Single substitutions in a nanobody against a RelE/ParE family toxin

The target is a type II toxin-antitoxin system RelE/ParE family toxin from Eggerthellaceae.

Target sequence: MTGEEARPYQVLLTEGAKQTYKRIPSGKALNRIDRMLDVLDTVPDIGSVYRPLYEAATPPFELKVVYADRYGIYYRVLEEIGQVHVYYIEDQRRDPLNRFSC

Starting nanobody, numbered sequentially rather than by an antibody scheme: QLQLVESGGGLVQPGGSLRLSCEASGFIDDDDIFYWYRQAPGKQRELVAFILSETTKTYADSVKGRFTISRDNAKNTVYLQMNSLRPEDTAIYYCVTLIREGNTKRHYWGKGTPVTVSS

Predicted structure:
């Protein structure tokens, strides 16, 4: 996207990501996740391509990740329609083999 | 009303260093994100770095390894340490924060501090 007047992206969470979000017990963690989601609607390209250490921890398709402290936010950028789709929000202390399950 | 005031810009030779400061006058939450943006004449503004916490920071590729963002919550101040400066770092540098107000969010921008890197 080269335009100058680029619009902010619309950030959408999948139902699974919403359910994980709702189960996070810490208000401070939720605030930090919210603030990082706000970054994604403006500068979604800051994330890194997620590269899991284990094959079994591989998400079903290529995702970018950003971190709000210990929570990883895993998403794709759909440039053609100006949207960011957040697929997973996962506590990084959780066993990698149990990530990415709804 | 929140105001952001940048300082520390100036003229410096290539290879030199500058430290920019951004002081917030008004209430700032420890969880509020701060950004540094820059804009060179005739170019679009670009993100330089942002900070959520001391463990969550991000930098544009063009400044990684040379610039460091940090914050001092007790002073409501965010810093940008710029080392190994190059002529292409010449720009007006802006401090920005994003504040949630109910269901909306607003960016607050400082007035900018000019940085010129030239022989």
């Amino acid at each position: 996207m080269t335009g100058e007047e680029a619009r902010p992206y619309q950030v959408l969470l999948t139902e699974g990501a919403k359910q994980t979000y709702k189960r996070i017990p810490s208000g401070k963690a939720l605030n930090r996740i919210d603030r990082m989601l706000d970054v994604l609607d403006t500068v979604p390209d800051i994330g890194s391509v997620y590269r899991p250490l284990y094959e079994a921890a591989t998400p079903p398709f290529e995702l970018k990740v950003v971190y709000a402290d210990r929570y990883g936010i895993y998403y794709r950028v759909l440039e053609e329609i100006g949207q960011v789709h957040v697929y997973y929000i996962e506590d990084q202390r959780r066993d990698p083999l149990n990530r990415f399950s709804c | 009303q929140l105001q952001l005031v940048e300082s520390g810009g100036g003229l410096v030779q290539p290879g030199g260093s500058l430290r920019l400061s951004c002081e917030a006058s008004g209430f700032i939450d420890d969880d509020d994100i701060f950004y540094w943006y820059r804009q060179a004449p005739g170019k679009q503004r670009e993100l330089v770095a942002f900070i959520l916490s001391e463990t969550t920071k991000t930098y544009a590729d063009s400044v990684k390894g040379r610039f460091t963002i940090s914050r001092d919550n007790a002073k409501n101040t965010v810093y940008l340490q710029m080392n190994s400066l190059r002529p292409e770092d010449t720009a007006i540098y802006y401090c920005v924060t994003l504040i949630r107000e109910g269901n909306t969010k607003r960016h607050y921008w400082g007035k900018g501090t000019p940085v010129t890197v030239s022989s």

All structures and effects on binding described here are computed predictions, not laboratory measurements.

1. If Thr55→Ala is made in the binder's CDR2, binding to the target is predicted to be comparable to that of the starting design. The threonine only grazes target Asp69, and alanine does the same. With so little contact, the hydroxyl and methyl groups appear dispensable here. The starting design remains the incumbent, the best design so far, on which the next substitution is made.

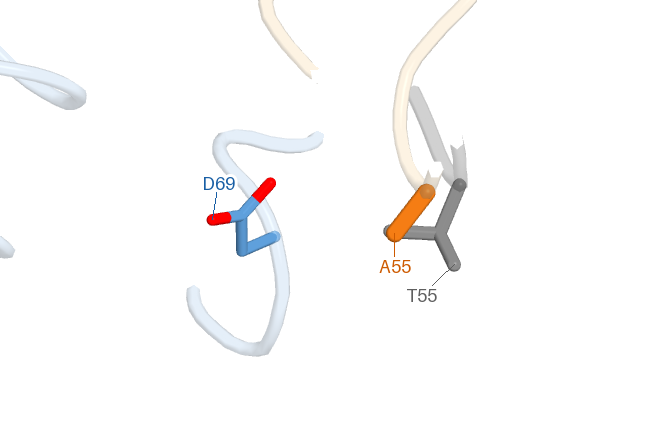
Thr55→Ala beside target Asp69, with the old side chain in gray, the new one in orange and the target's residues in blue. These views use one predicted model apiece and draw its polar contacts as dashes; the description keeps to bonds found in a majority of the models.

2. The His107→Gly variant, altered in CDR3, is expected to bind the target worse than the incumbent. The histidine makes only light contact with target Thr42, yet with glycine the binder cannot be placed reliably on the target. That small contact hardly explains the result, though a more flexible backbone may unsettle the loop. His107 stays.

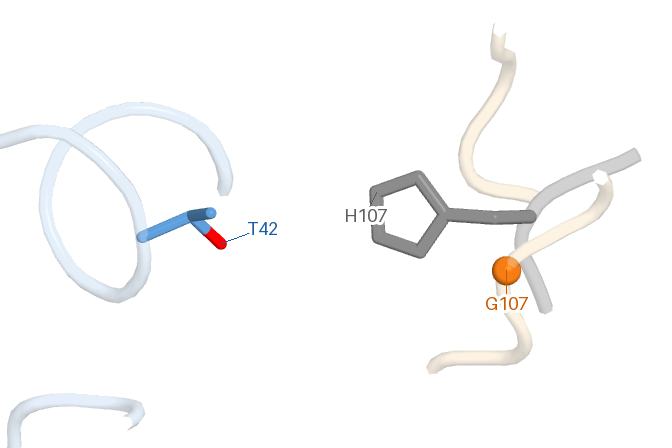
His107→Gly, shown with target Thr42.

3. The Asp32→Ser variant's predicted affinity stays about level with the incumbent's. This CDR1 aspartate forms a salt bridge with target Arg35, whereas serine finds no lasting partner. Next door, binder Asp31 gains a hydrogen bond to target Asn31. Either that bond compensates or the bridge is worth little, as is common for charge pairs exposed to water. The incumbent is unchanged.

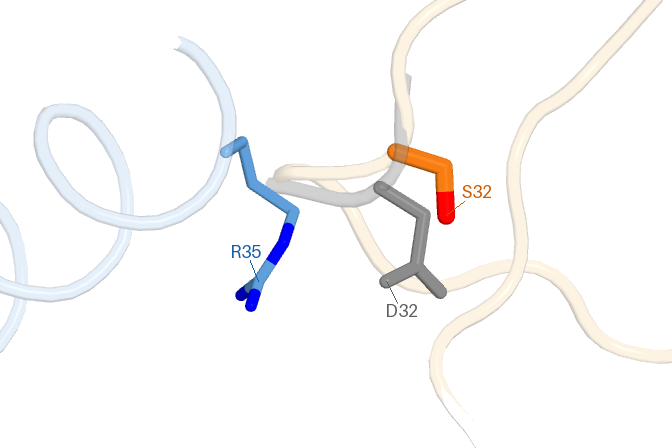
Asp32→Ser, shown with target Arg35.

4. If Asp32→Asn is made instead, binding is again expected to be comparable. Asparagine keeps roughly the shape of aspartate without its charge, and the salt bridge with target Arg35 fades to a faint contact. No compensating bond appears this time, which strengthens the inference that this bridge contributes little. The incumbent keeps Asp32.

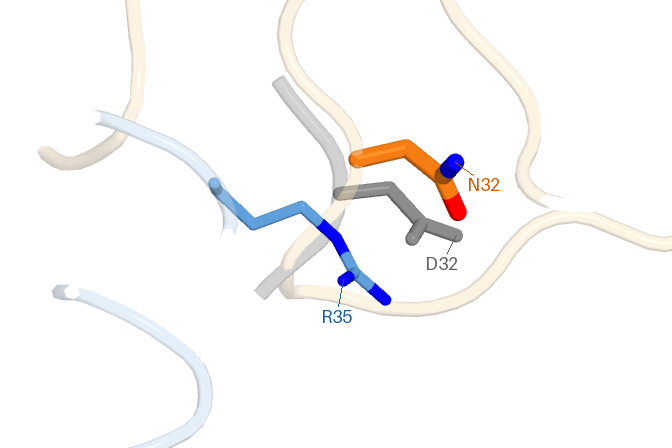
Asp32→Asn, shown with target Arg35.

5. The Asp30→Glu variant is predicted to bind about as well as the incumbent. In CDR1, Asp30 just brushes target Arg32, while the longer glutamate makes a salt bridge with target Lys28. Binder Arg106 also comes to rest against target Gly3. The added contacts bring no clear benefit, perhaps because pairing flexible charged side chains costs about as much in freedom and hydration as it returns. The substitution is not carried forward.

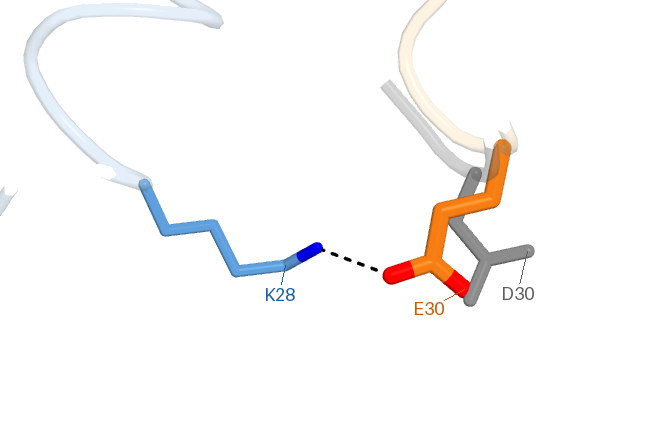
Asp30→Glu, shown with target Lys28.

6. The Ile33→Val variant's computed affinity rises far above the incumbent's. The CDR1 isoleucine lies against Arg35 and Val39 on a target helix. Valine, one carbon smaller, keeps only the Val39 contact. Elsewhere, binder Leu47 now meets target Ile46, binder Leu98 meets target Val39, and binder Lys105 settles against target Asp41. Binder Arg100 also no longer sits close to the like charge of target Arg35. A plausible reading is that the smaller side chain lets the whole face seat better while staying hydrophobic. This variant becomes the incumbent.

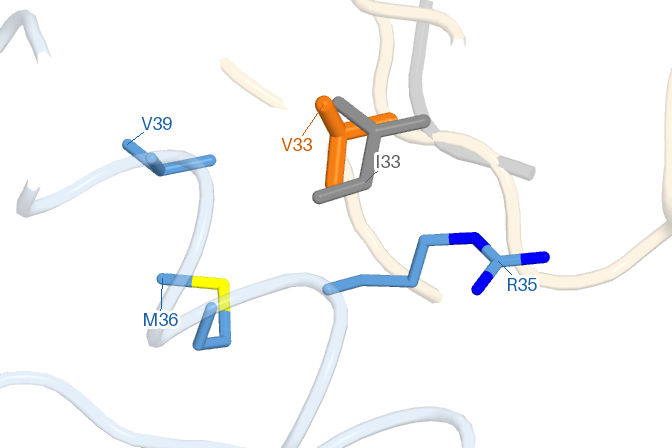
Ile33→Val, shown with target Arg35, Met36 and Val39.

7. If Thr56→Ser is made in CDR2, binding is predicted to be poorer. Threonine hydrogen-bonds to both the backbone and the side chain of target Asp69. Serine bonds to the backbone of target Tyr67 and Asp69 but gives up the side-chain bond. Threonine's methyl group may hold the hydroxyl in the more useful orientation, so simply keeping a hydroxyl seems insufficient. Thr56 is retained.

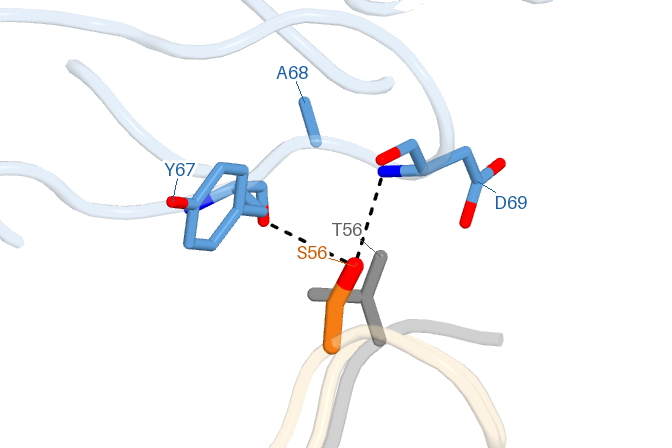
Thr56→Ser, shown with target Tyr67, Ala68 and Asp69.

8. The Thr56→Ile variant is expected to bind far worse than the incumbent. Isoleucine is branched like threonine but has no hydroxyl to offer target Asp69, and no dependable bound arrangement emerges. Together with step 7, this suggests that the site needs both the hydroxyl and the compact branched shape. The substitution is dropped.

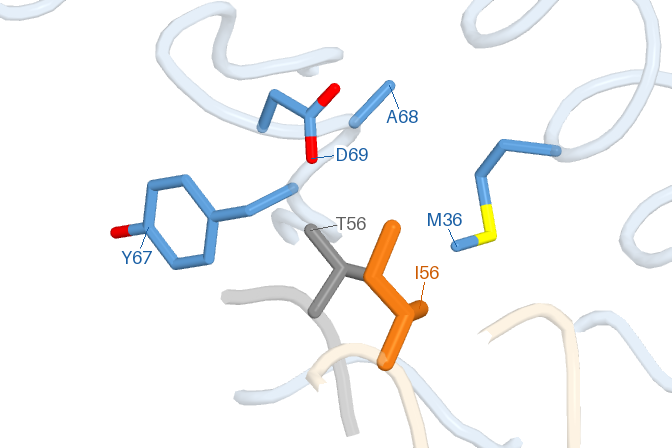
Thr56→Ile, shown with target Met36, Tyr67, Ala68 and Asp69.

9. The Leu52→Lys variant's modelled affinity sinks below the incumbent's. This CDR2 leucine nestles among target Arg32, Met36 and Ala68. Lysine keeps only Met36, and the binder shifts on the target. Binder Phe50 and Thr58 pick up target Val43, but binder Asp29 loses its salt bridge to target Arg35, and binder Asp31 loses its packing and salt bridge with target Lys28. A positive charge likely sits badly in a largely nonpolar spot beside an arginine. Leu52 stays.

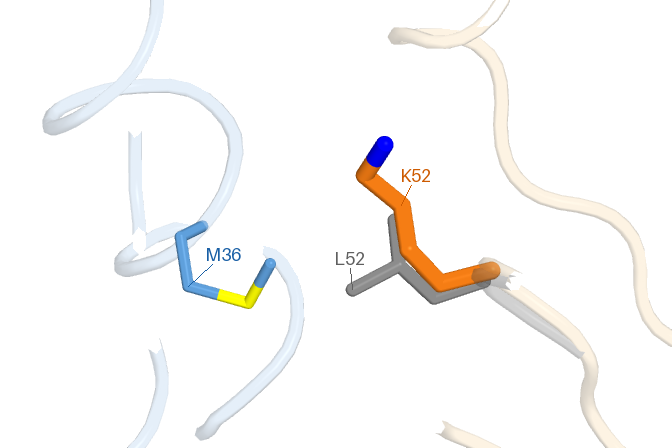
Leu52→Lys with target Met36, the old binder superimposed on the new pose.

10. If Tyr35→Met is made in CDR1, binding is expected to be poorer. The tyrosine only skims target Val39 and Val43, and methionine holds no consistent contact. The salt bridge from binder Asp29 to target Arg35 disappears, as does the packing of binder Lys105 against target Asp41. The ring may therefore support the shape of the binding face more than its direct contacts suggest. The incumbent keeps Tyr35.

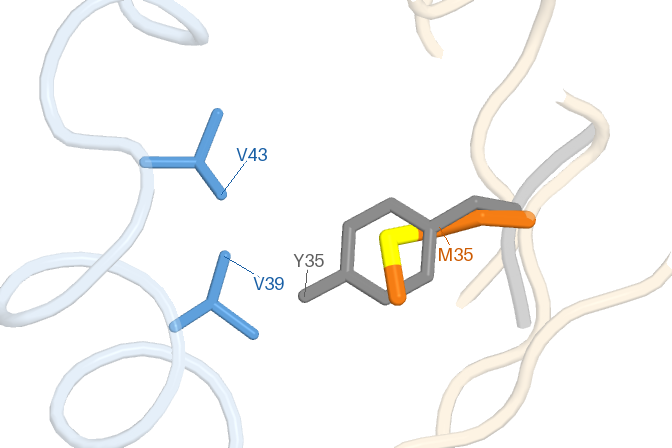
Tyr35→Met, shown with target Val39 and Val43.

11. The Thr55→Leu variant is predicted to bind the target better. In the current incumbent, Thr55 hydrogen-bonds to target Asp69, and leucine trades that bond for packing against the same residue. Alanine made no clear difference in step 1, albeit before Val33 was present, so the gain plausibly comes from leucine's larger surface rather than from removing the hydroxyl. The new incumbent carries Ile33→Val + Thr55→Leu.

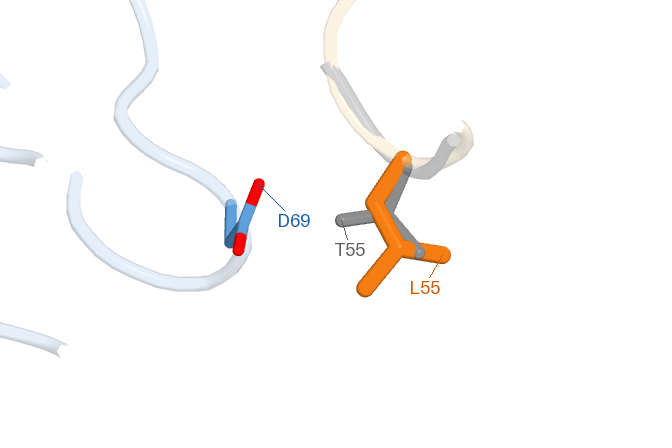
Thr55→Leu, shown with target Asp69.

12. The Asp31→Pro variant's predicted affinity falls below the incumbent's. This CDR1 aspartate lies against target Lys28, Asn31, Arg32 and Arg35, forming salt bridges with Lys28 and Arg32 and a hydrogen bond with Asn31. Proline maintains none of this. Binder Asp32 and Leu52 gain contact with target Arg35, but binder Asp29, Val33 and Leu52 lose target Arg35, Val39 and Ala68, respectively. Both the missing charge and proline's constrained backbone could contribute, and this step cannot separate them. Asp31 stays.

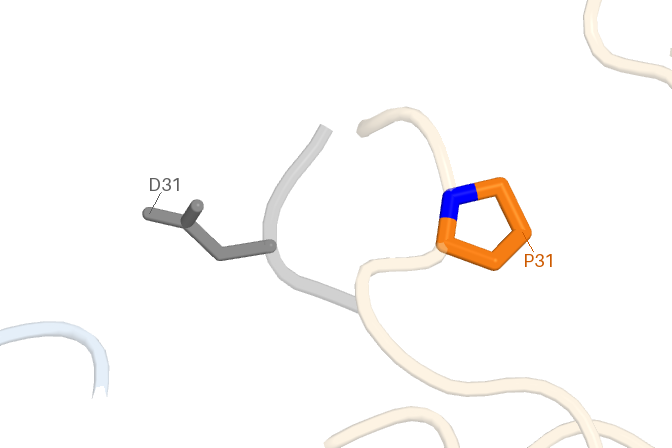
Asp31→Pro, with the old binder superimposed on the new pose and no target residue near enough to draw.

13. If Arg100→Ser is made in CDR3, binding is expected to be comparable. Arginine's salt bridge with target Asp38 gives way to a hydrogen bond from serine to the same residue. A small polar group appears sufficient, possibly because binder Lys105 also pairs with that aspartate. The incumbent is unchanged.

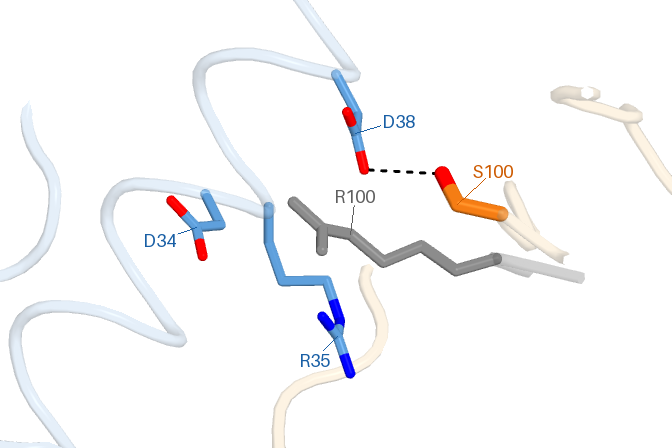
Arg100→Ser, shown with target Asp34, Arg35 and Asp38.

14. The Ser53→Gln variant is predicted to bind far worse. The CDR2 serine hydrogen-bonds to target Asp69, whereas glutamine leans on target Arg32 instead. Binder Asp31, Leu47 and Leu52 lose their packing against target Arg35, Ile46 and Arg32, respectively. Binder Tyr35 gains contact with target Val39, but binder Lys105 ends up near the like charge of target Arg7. The longer side chain seems not to fit where serine does, disturbing contacts well beyond its own loop. Ser53 is retained.

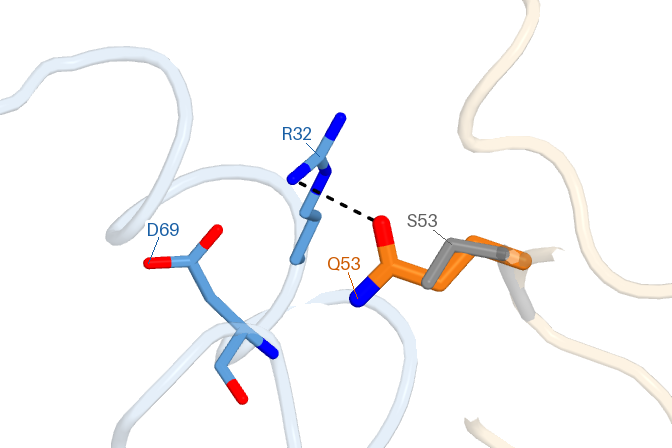
Ser53→Gln, shown with target Arg32 and Asp69.

15. With Thr56→Ile, now made alongside Leu55, computed affinity sinks far below the incumbent's. As in step 8, the hydroxyl that bonds to target Asp69 is removed and the complex cannot be modelled with confidence. The neighbouring leucine apparently does not make up for that polar anchor, and the substitution is dropped again.

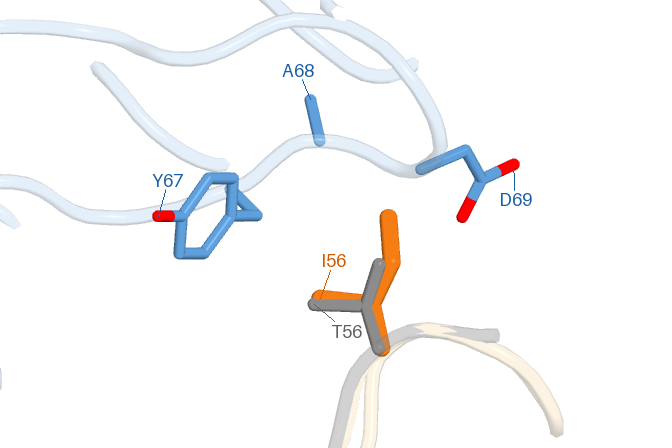
Thr56→Ile with target Tyr67, Ala68 and Asp69, the variant superimposed on the earlier design's pose.

16. If Leu52→Gln is made, binding is expected to be far poorer. Glutamine touches target Arg32 and hydrogen-bonds to its backbone, but abandons leucine's contacts with target Met36 and Ala68. Binder Ser53 and Leu55 both lose their hold on target Asp69, and binder Asp31 no longer rests on target Arg35. A new salt bridge from binder Asp30 to target Lys28 does not offset this. Since neutral glutamine and charged lysine both fare worse, lost hydrophobic packing is the likely common cause. Leu52 stays.

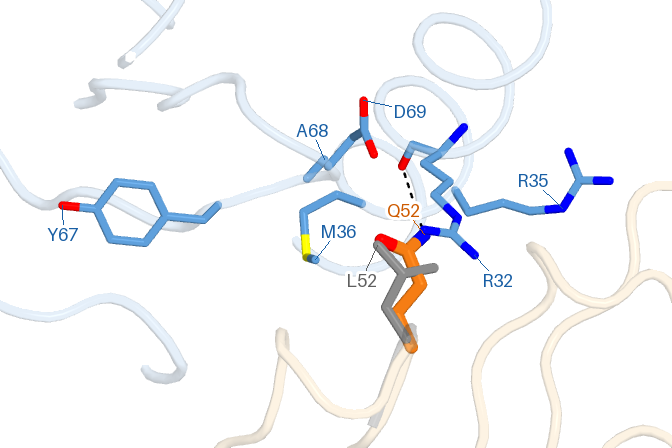
Leu52→Gln, shown with target Arg32, Arg35, Met36, Tyr67, Ala68 and Asp69.

17. The Thr58→Ile variant is predicted to bind the target better than the incumbent. The CDR2 threonine hardly reaches target Ile46, while isoleucine packs against it, and binder Asp31 gains a backbone hydrogen bond to target Arg35. The same exchange that is predicted to be costly at position 56 seems to help here because the partner is nonpolar and no hydrogen bond to the target is sacrificed. This variant becomes the incumbent.

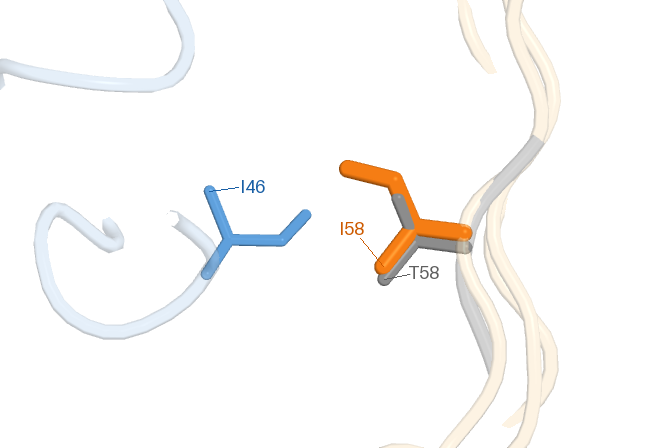
Thr58→Ile, shown with target Ile46.

The best design overall is Ile33→Val + Thr55→Leu + Thr58→Ile. It is predicted to bind far better than the starting nanobody, and its interface is modelled with confidence.

Final sequence: QLQLVESGGGLVQPGGSLRLSCEASGFIDDDDVFYWYRQAPGKQRELVAFILSELTKIYADSVKGRFTISRDNAKNTVYLQMNSLRPEDTAIYYCVTLIREGNTKRHYWGKGTPVTVSS

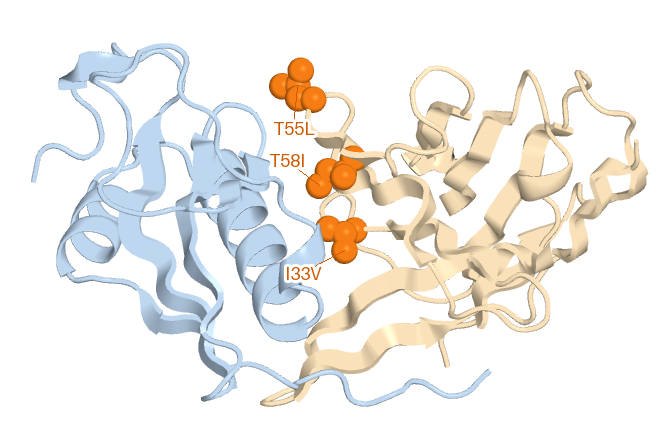
The whole final complex, with the target in pale blue, the binder in pale orange and the side chains that differ from the start as orange spheres.

For this target, the predictions favor well-fitted hydrophobic side chains over its Met36, Val39, Ile46 and Ala68. On the binder, that means valine rather than isoleucine at 33, leucine at 52 and isoleucine at 58, with tyrosine preferred to methionine at 35. Binder Leu47, Phe50 and Leu98 cover the same patch, though no step varies them. Around target Asp69, the predictions favor small hydroxyl-bearing residues, binder Ser53 and Thr56, with Leu55 adding packing beside them.

The modelled charges are complementary. Acidic CDR1 residues face target Lys28, Arg32 and Arg35, and binder Asp31 looks the most worth keeping of those varied. In CDR3, binder Lys105 pairs with target Asp38 and Asp41. Binder His107, preferred to glycine, touches target Thr42 in the final design and makes a backbone hydrogen bond with target Glu4. Binder positions 30, 32 and 100 tolerate the polar replacements tried, so adding or removing a salt bridge need not change predicted binding. The predictions argue against polar or charged residues at 52, a long side chain at 53, replacing the threonine at 56, proline at 31 and glycine at 107.